# Designing a minibinder for a DUF4304 protein

The surface this minibinder covers is the edge and one face of a beta sheet, flanked by a helix on one side and a loop on the other. It belongs to a DUF4304 domain-containing protein from Paracoccaceae.

Target sequence: MAEFAKGTTVTAARSRAEIEDMLGRFGADGFMSGRDGRHVVVAFKARGRQIMFRMTMPDPADHYLTPTGKQRSDADARKAADAEDRRMWRALALSIKAKLVGVEDGIESFEQAFMAHVVMPDGLTLSDHITPRIAEAYDTGSMPPLLPPPAKSS

Starting binder, 64 residues: MYKVEVPFKGVPGLTIYVAFPEKDEDALLEMFDFVFGKTLMADYSEEQKEEIKKELKEAWEKAQ

The predicted pose of the binder on its target:
């Protein structure tokens, strides 16, 4: 829901620091975050797995209109995009926290909580591989192969 | 905990932050390749990726 944490004053850097801190207490072996323009990757290594989240941050061009269709200035569009950026970082921090609580309380295993976000050797997540297969299964009523076929043995 | 944040000279707008409990360059570069090489940097040339790794290694050497 795009309304979660709307209007937050918590900076992106503070949310990133919160994520790093809770992962450190969990025992993560490494943390990385990268940003190139609108694209953000947040990743960590724990329990023998690498976990990756990707976000596409808002562009001021996406915010020239208010929700009711009124025109914004360039400055107001940037301000709206910055607020959504902060909101998305905050939402990620809370999502990771909830998953870690579930793992720590024994509700699910680490791999169960982060299954969709596990990085495969090709650099894509498990959900990148499986999500199209789920869509196909629902569209056809049949079960396609959910994973790539095994490498050829010759 | 060893931490560094690097804005890159040749790629305006690219920033990478890393935090590792051990100062282990091989672990850092392994994770960098695993996470960024096919996502954030998928459209980068190999020369750009090597330059970014060089800057990251230099910053990492200075991390405290």
């Amino acid at each position: 829901m795009a309304e979660f944490a709307k209007g937050t004053t918590v900076t992106a850097a503070r949310s990133r620091a919160e994520i790093e801190d809770m992962l450190g207490r969990f025992g993560a072996d490494g943390f990385m975050s990268g940003r190139d323009g609108r694209h953000v990757v947040v990743a960590f290594k724990a329990r023998g797995r690498q976990i990756m989240f990707r976000m596409t941050m808002p562009d001021p061009a996406d915010h020239y209109l208010t929700p009711t269709g009124k025109q914004r200035s360039d400055a107001d569009a940037r301000k709206a995009a910055d607020a959504e950026d902060r909101r998305m970082w905050r939402a990620l921090a809370l999502s990771i926290k909830a998953k870690l609580v579930g793992v720590e309380d024994g509700i699910e295993s680490f791999e169960q909580a982060f299954m969709a976000h596990v990085v495969m050797p090709d650099g894509l997540t498990l959900s990148d591989h499986i999500t199209p297969r789920i869509a196909e299964a629902y569209d056809t009523g049949s079960m396609p192969p959910l994973l790539p076929p095994p490498a050829k043995s010759s | 905990m060893y931490k560094v944040e690097v804005p890159f000279k040749g790629v305006p707008g690219l920033t990478i932050y890393v935090a590792f409990p051990e100062k282990d360059e091989d672990a850092l570069l392994e994770m960098f390749d695993f996470v960024f090489g096919k996502t954030l940097m998928a459209d980068y040339s190999e020369e750009q990726k090597e330059e970014i790794k060089k800057e990251l290694k230099e910053a990492w050497e200075k991390a405290q």

Every structure and verdict here comes from computation, with no experimental measurement behind it. Each trial modifies the best design so far, called the parent. Residues belong to the binder unless identified as the target's.

Trial 1. Q: Leu28, in the first helix, rests against target Met32, while Asp24, in a loop, has no lasting target contact. If we change aspartate 24 to glutamine and leucine 28 to methionine, should we expect a better binder? A: Yes, improvement is expected, and both substitutions carry forward. Met28 still meets target Met32, and nearby contacts shift: Ile16 gains target Met32, for example, while Leu14 loses target Asp36. Flexible methionine may fit the sheet better, but neither substitution can be credited alone.

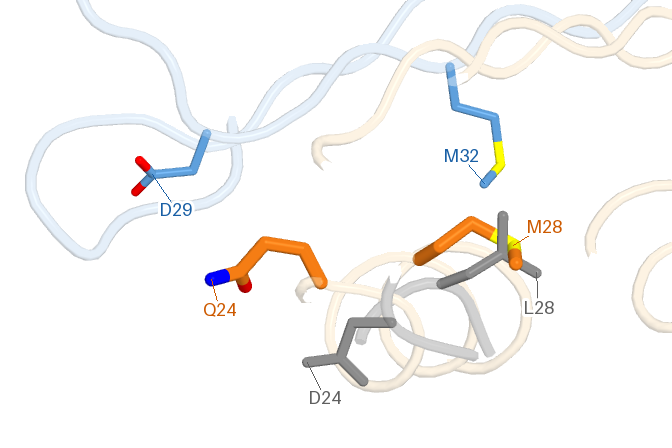
Leucine 28 to methionine and aspartate 24 to glutamine, with old side chains gray, new ones orange, and target Asp29 and Met32 blue. Only one of the repeated predictions is pictured each time, with dashes for its possible hydrogen bonds; the discussion ignores those that don't recur across predictions.

Trial 2. Q: Asp43 sits in a loop without a steady partner on the target. Is predicted binding tighter, looser or the same with aspartate 43 to lysine? A: Tighter, by prediction, and this becomes the parent. Lys43 forms a salt bridge with target Asp36. Replacing a negative charge with a positive one near that acid probably explains the gain.

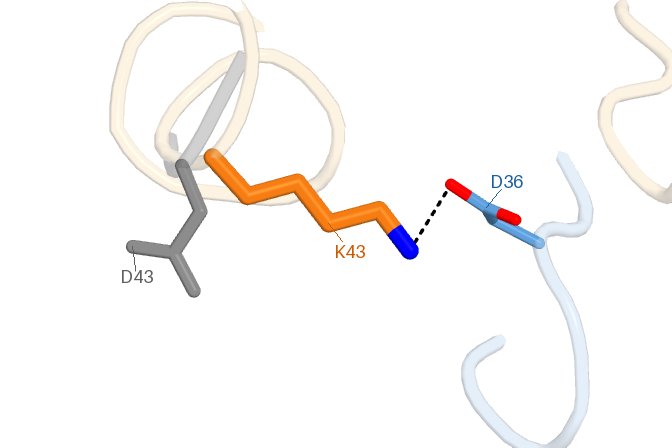
Aspartate 43 to lysine, with target Asp36.

Trial 3. Q: Lys3, in the first strand, forms a salt bridge with target Glu20. Does lysine 3 to threonine weaken the modelled interaction? A: Yes, it is predicted to weaken, so the parent stays. Thr3 only grazes target Glu20. Being short and uncharged, it cannot replace the salt bridge, which is the likely cost.

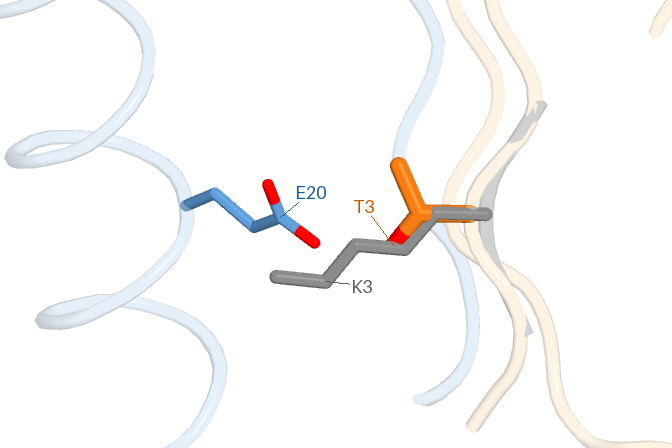
Lysine 3 to threonine, with target Glu20.

Trial 4. Q: Val35, in the first helix, touches target Ala43, and Lys3 pairs with target Glu20. Should we expect improvement from lysine 3 to threonine plus valine 35 to isoleucine? A: No, expect a decline. The larger Ile35 reaches target Val119 as well as Ala43, but Thr3 again gives up the salt bridge. The extra packing apparently cannot compensate, and neither substitution is kept.

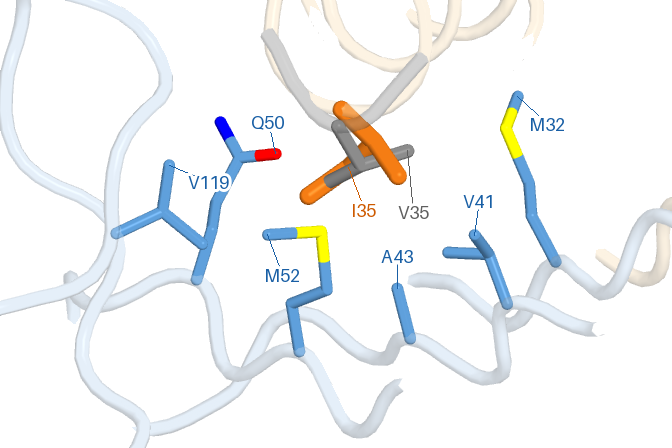
Valine 35 to isoleucine, with target residues including Ala43 and Val119.

Trial 5. Q: Val18, in the second strand, lies against target Met32. What is the computed verdict on valine 18 to alanine: tighter, looser or the same? A: About the same, so the parent stands. Ala18 still touches target Met32, and Gly13 gains a backbone hydrogen bond to target Gly37. A methyl group seems enough here.

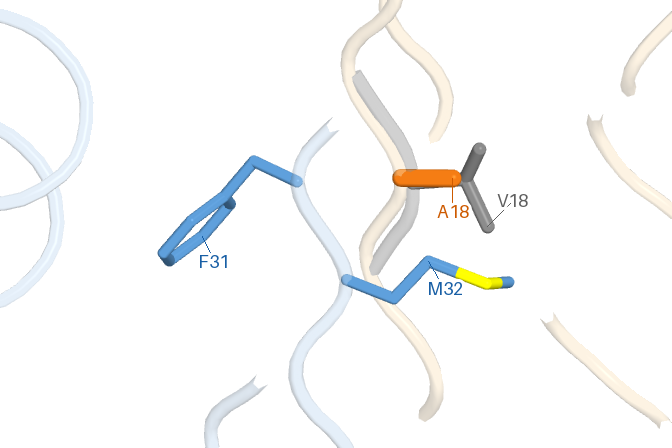
Valine 18 to alanine, with target Phe31 and Met32.

Trial 6. Q: Phe36, in the first helix, covers target Met32, Ser33, Gly34 and Val41. Does phenylalanine 36 to tyrosine weaken predicted binding? A: Yes, the modelled interaction weakens, and Phe36 stays. Tyr36 hydrogen bonds to the backbone of target Gly34 but loses target Ser33, while Lys38 loses its hydrogen bond to target Asp122. The new bond may not repay the cost of fitting a polar hydroxyl into a snug site.

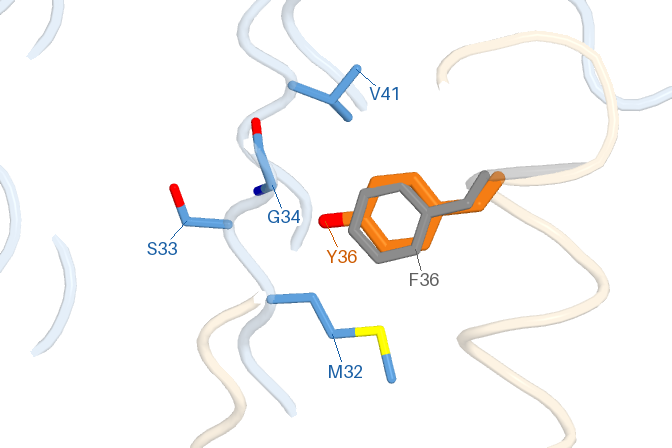
Phenylalanine 36 to tyrosine, with target Met32, Ser33, Gly34 and Val41.

Trial 7. Q: Val35 contacts target Ala43. If we introduce valine 35 to isoleucine alone, should the binder improve? A: No, expect no meaningful change. Ile35 keeps target Ala43 and adds target Met52, suggesting room for another carbon but little reward for it. The parent is unchanged.

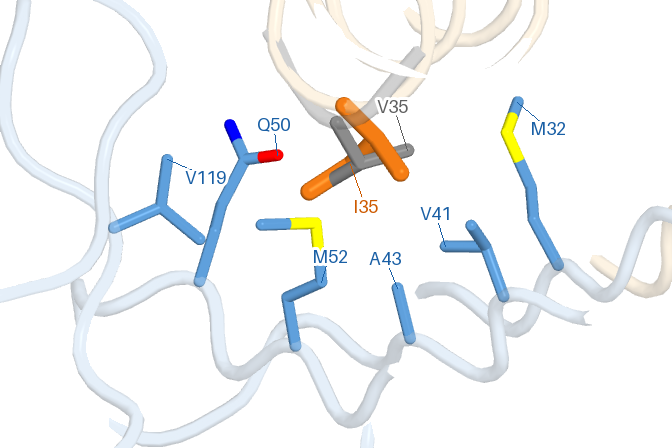
Valine 35 to isoleucine, with target residues including Ala43 and Met52.

Trial 8. Q: Glu25, in the first helix, makes no persistent target contact. Does glutamate 25 to alanine leave predicted binding tighter, looser or the same? A: Much the same, and the parent stays. Ala25 does not engage the target either, which probably explains the result, although a few packing contacts drop away elsewhere.

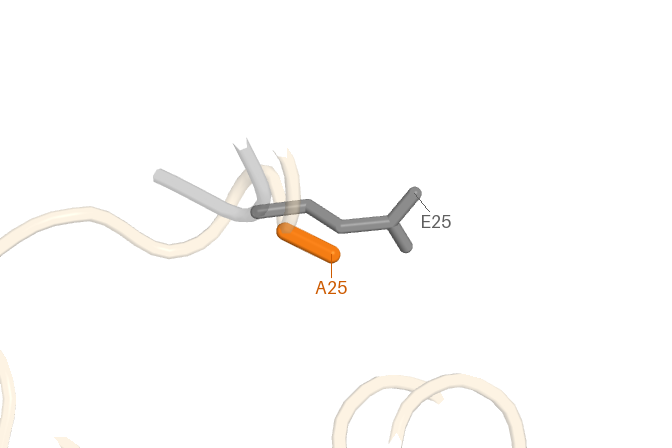
Glutamate 25 to alanine, with no target residue near enough to draw.

Trial 9. Q: Lys38, in a loop, hydrogen bonds to the backbone of target Asp122 and touches target Gly123. Lys54, in the second helix, has no regular target contact. Do lysine 38 to proline and lysine 54 to glutamine weaken the modelled interaction? A: Yes, weaker binding is predicted, and the pair is dropped. Pro38 keeps target Gly123 but loses the hydrogen bond, and Gln54 stays out of the interface. The lost bond or proline's rigid backbone is a plausible cause, though neither substitution is isolated.

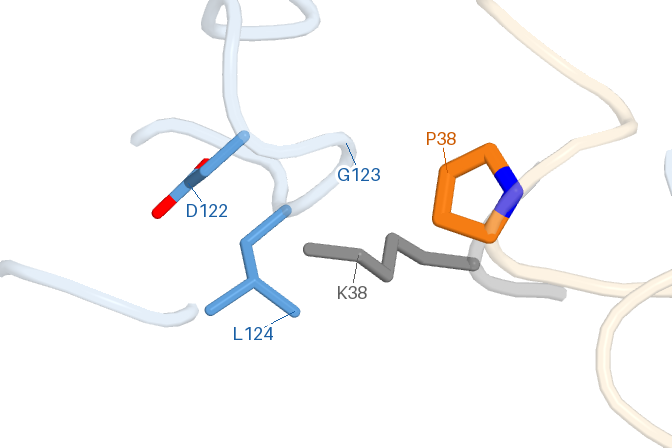
Lysine 38 to proline, with target Asp122, Gly123 and Leu124.

Trial 10. Q: Phe34, in the first helix, leans on target Gln50, Val119, Met120 and Pro121. Should we expect phenylalanine 34 to glycine to improve the binder? A: No, expect little change, so the parent remains. Gly34 only brushes target Gln50, Val119 and Gly123. The contacts do not explain why losing a whole aromatic ring costs so little.

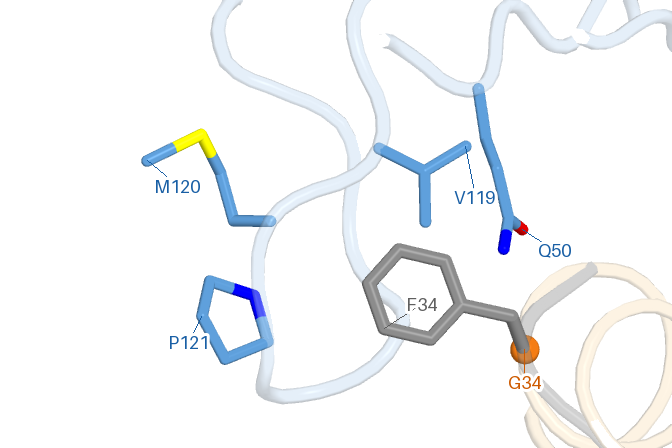
Phenylalanine 34 to glycine, with target Gln50, Val119, Met120 and Pro121.

Trial 11. Q: Lys3 pairs with target Glu20, while Ala27, in the first helix, has no steady target partner. What is the predicted verdict on lysine 3 to threonine with alanine 27 to isoleucine: tighter, looser or the same? A: Looser in the model, and neither is kept. Ile27 finds no lasting contact, and Thr3 scarcely reaches target Glu20. The missing salt bridge is again the likely cause.

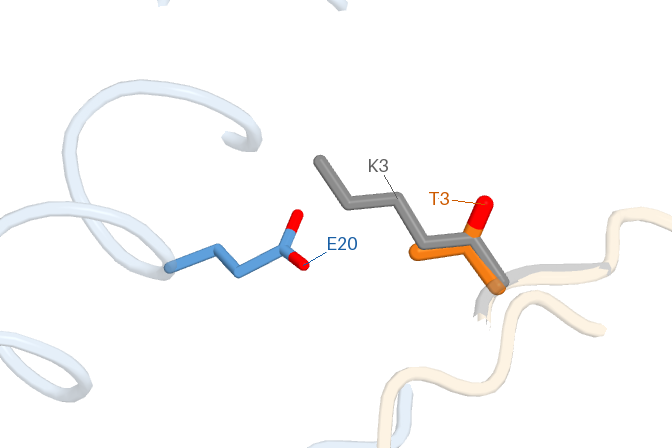
Lysine 3 to threonine, beside target Glu20.

Trial 12. Q: Phe34 meets target Gln50 and the target loop from Val119 to Pro121, and Val35 meets target Ala43. Does combining phenylalanine 34 to glycine with valine 35 to isoleucine weaken predicted binding? A: No, it is essentially unaffected, and the parent stays. Gly34 makes only glancing contacts, while Ile35 touches target Ala43, Gln50 and Met52. Each substitution is neutral alone, so there is no need to suppose that one rescues the other.

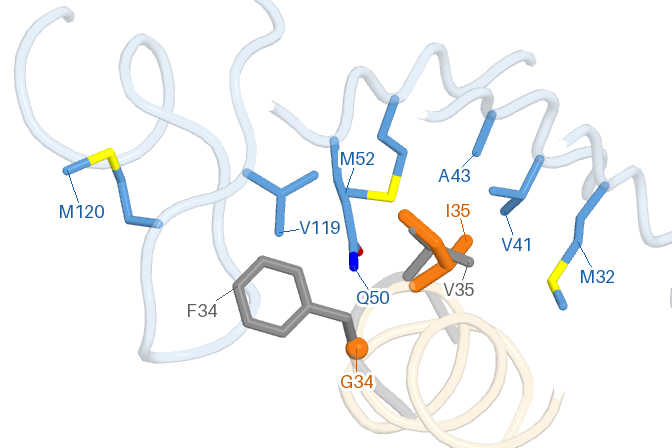
Valine 35 to isoleucine and phenylalanine 34 to glycine, with target residues including Ala43, Gln50, Met52 and Val119.

Trial 13. Q: Val18 rests on target Met32, and Lys38 engages target Asp122 and Gly123. Should valine 18 to glycine plus lysine 38 to proline improve the binder? A: No, a decline is expected, and both are discarded. Gly18 hardly meets the target and Pro38 lacks the hydrogen bond to target Asp122, although Glu30 gains a salt bridge with target Lys45. Pro38 is a suspect because it also appears in trial 9, but glycine may loosen the strand too.

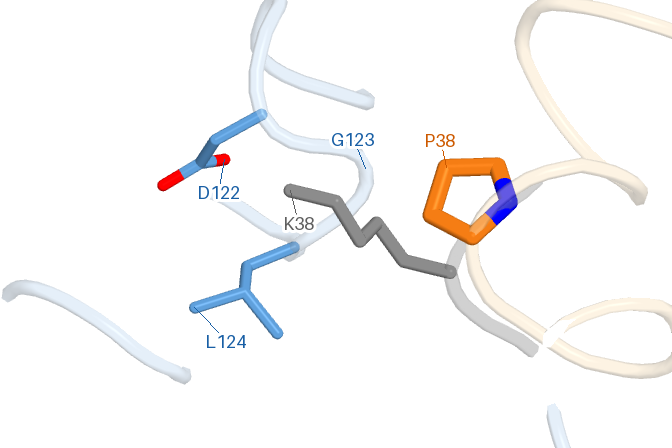
Lysine 38 to proline, beside target Asp122, Gly123 and Leu124.

Trial 14. Q: Ala19, in the second strand, touches target Glu20 and Phe31 and shares a backbone hydrogen bond with the latter. Phe34 lies against target Gln50 and Val119 to Pro121. Is modelled binding tighter, looser or the same with alanine 19 to histidine and phenylalanine 34 to isoleucine? A: Far looser, by prediction, so the parent stands. His19 keeps the backbone bond and hydrogen bonds to target Glu20, but no longer packs against target Phe31. Ile34 only skims the target, Met31 loses target Gly30 and Phe31, and Lys38 loses its hydrogen bond. Since position 34 tolerates glycine, crowding by histidine seems the likelier cause, though branched isoleucine could contribute.

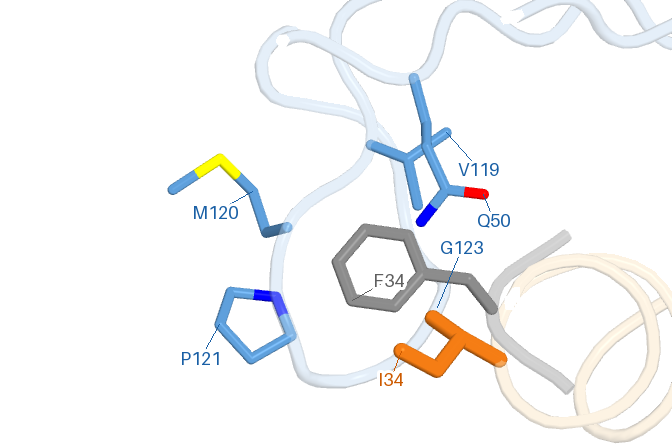
Phenylalanine 34 to isoleucine, with target Gln50, Val119, Met120, Pro121 and Gly123.

Trial 15. Q: Ile16, in the second strand, lightly brushes target Ser33 and Gly34. Does isoleucine 16 to valine weaken the computed interaction? A: No, it is essentially unaffected, and the parent is retained. Val16 makes the same faint contacts, probably because both side chains are branched, nonpolar and suited to a strand.

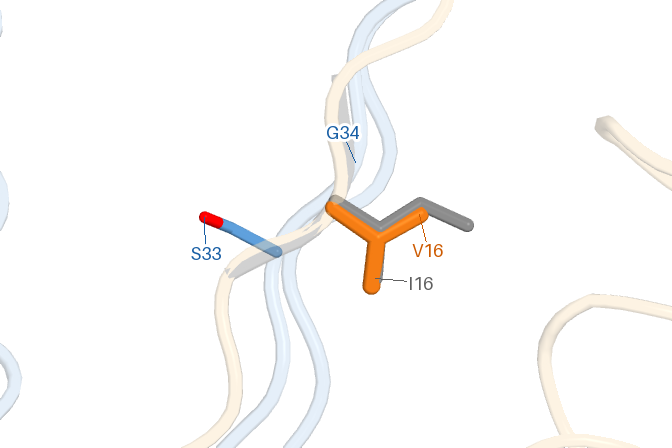
Isoleucine 16 to valine, with target Ser33 and Gly34.

Trial 16. Q: Ala19 sits against target Glu20 and Phe31, and Phe32, in the first helix, against target Met32. Should we expect a gain from alanine 19 to serine with phenylalanine 32 to leucine? A: No, expect a decline, so neither carries forward. Ser19 keeps alanine's contacts and adds a hydrogen bond to target Glu20. Leu32 still touches target Met32, while Leu14 loses target Asp36. The contacts offer no clear explanation, and either added polarity or the missing ring could be responsible.

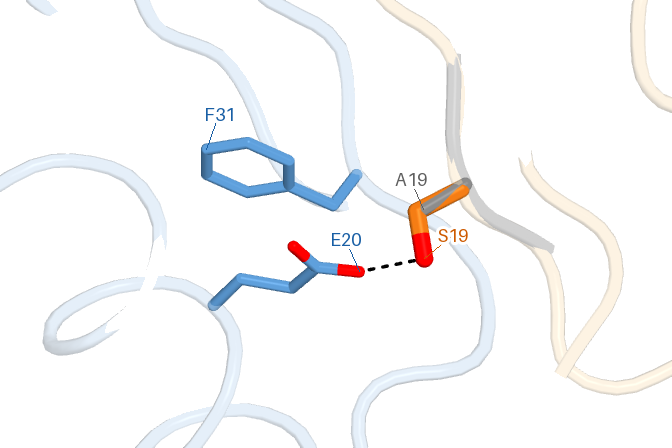
Alanine 19 to serine, with target Glu20 and Phe31.

Trial 17. Q: Glu5, in the first strand, forms a salt bridge with target Arg16, and Ala19 touches target Glu20 and Phe31. What is the prediction for glutamate 5 to isoleucine with alanine 19 to leucine: tighter, looser or the same? A: Looser binding is predicted, and the parent stays. Leu19 preserves alanine's contacts, but Ile5 lets go of the target and Lys3 loses its salt bridge as well. Losing both charge pairs probably matters, though the blame cannot be divided between the substitutions.

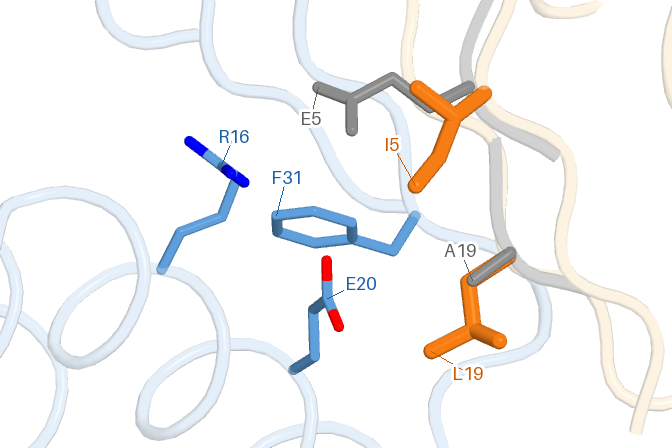
Alanine 19 to leucine and glutamate 5 to isoleucine, with target Arg16, Glu20 and Phe31.

Trial 18. Q: Glu5 pairs with target Arg16, and Leu40, in a loop, covers target Gly34, Arg35, His39 and Val41. Do glutamate 5 to arginine and leucine 40 to isoleucine weaken the modelled interaction? A: Yes, it is predicted to weaken, and both are dropped. Arg5 puts a positive charge beside target Arg16, while Ile40 trades target Arg35 and His39 for target Asp36. Repulsion in place of attraction is a likely cause, but the altered packing may share in it.

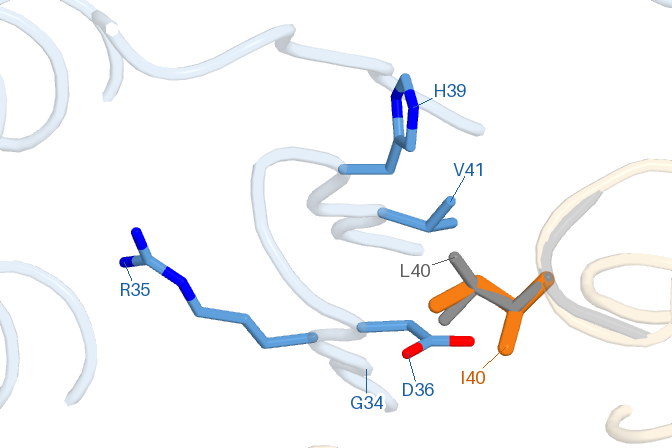
Leucine 40 to isoleucine, with target Gly34, Arg35, Asp36, His39 and Val41.

The best design overall comes from trial 2: MYKVEVPFKGVPGLTIYVAFPEKQEDAMLEMFDFVFGKTLMAKYSEEQKEEIKKELKEAWEKAQ

It carries aspartate 24 to glutamine, leucine 28 to methionine and aspartate 43 to lysine. Its predicted binding is far better than the starting binder's, and its interface is modelled with confidence.

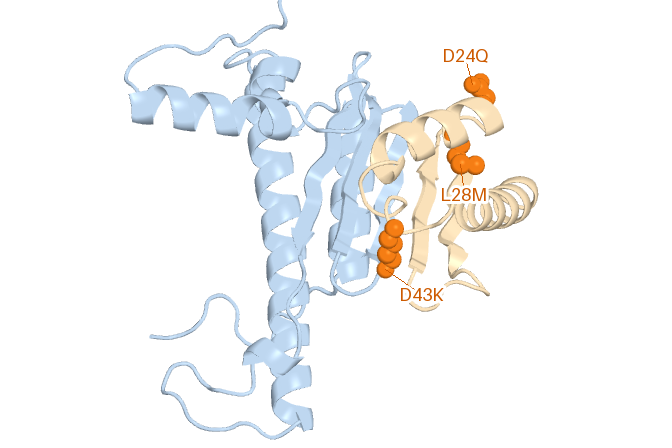
The final complex, with the target pale blue, the binder pale orange and the side chains that differ from the start as orange spheres.

The predictions favor a binder that extends the target's sheet and covers its face. Thr15, Tyr17 and Ala19 make backbone hydrogen bonds with target Arg35, Ser33 and Phe31, respectively. Nonpolar Val18, Phe20, Met28, Met31, Phe32 and Phe36 surround target Met32, and Leu40 continues the cover over target Val41. Met28 is favored in combination with Gln24. Around this core, the predictions favor complementary charges: Lys3 for target Glu20, Lys43 for target Asp36 and, on the evidence of paired substitutions, Glu5 for target Arg16.

They argue against threonine at binder position 3 and tyrosine at 36. Less certainly, because these changes always come with a second substitution, they disfavor proline in place of Lys38 and side chains larger than alanine at 19. Alanine at 18 or 25, valine at 16, glycine at 34 and isoleucine at 35 are tolerated, but bring no predicted gain.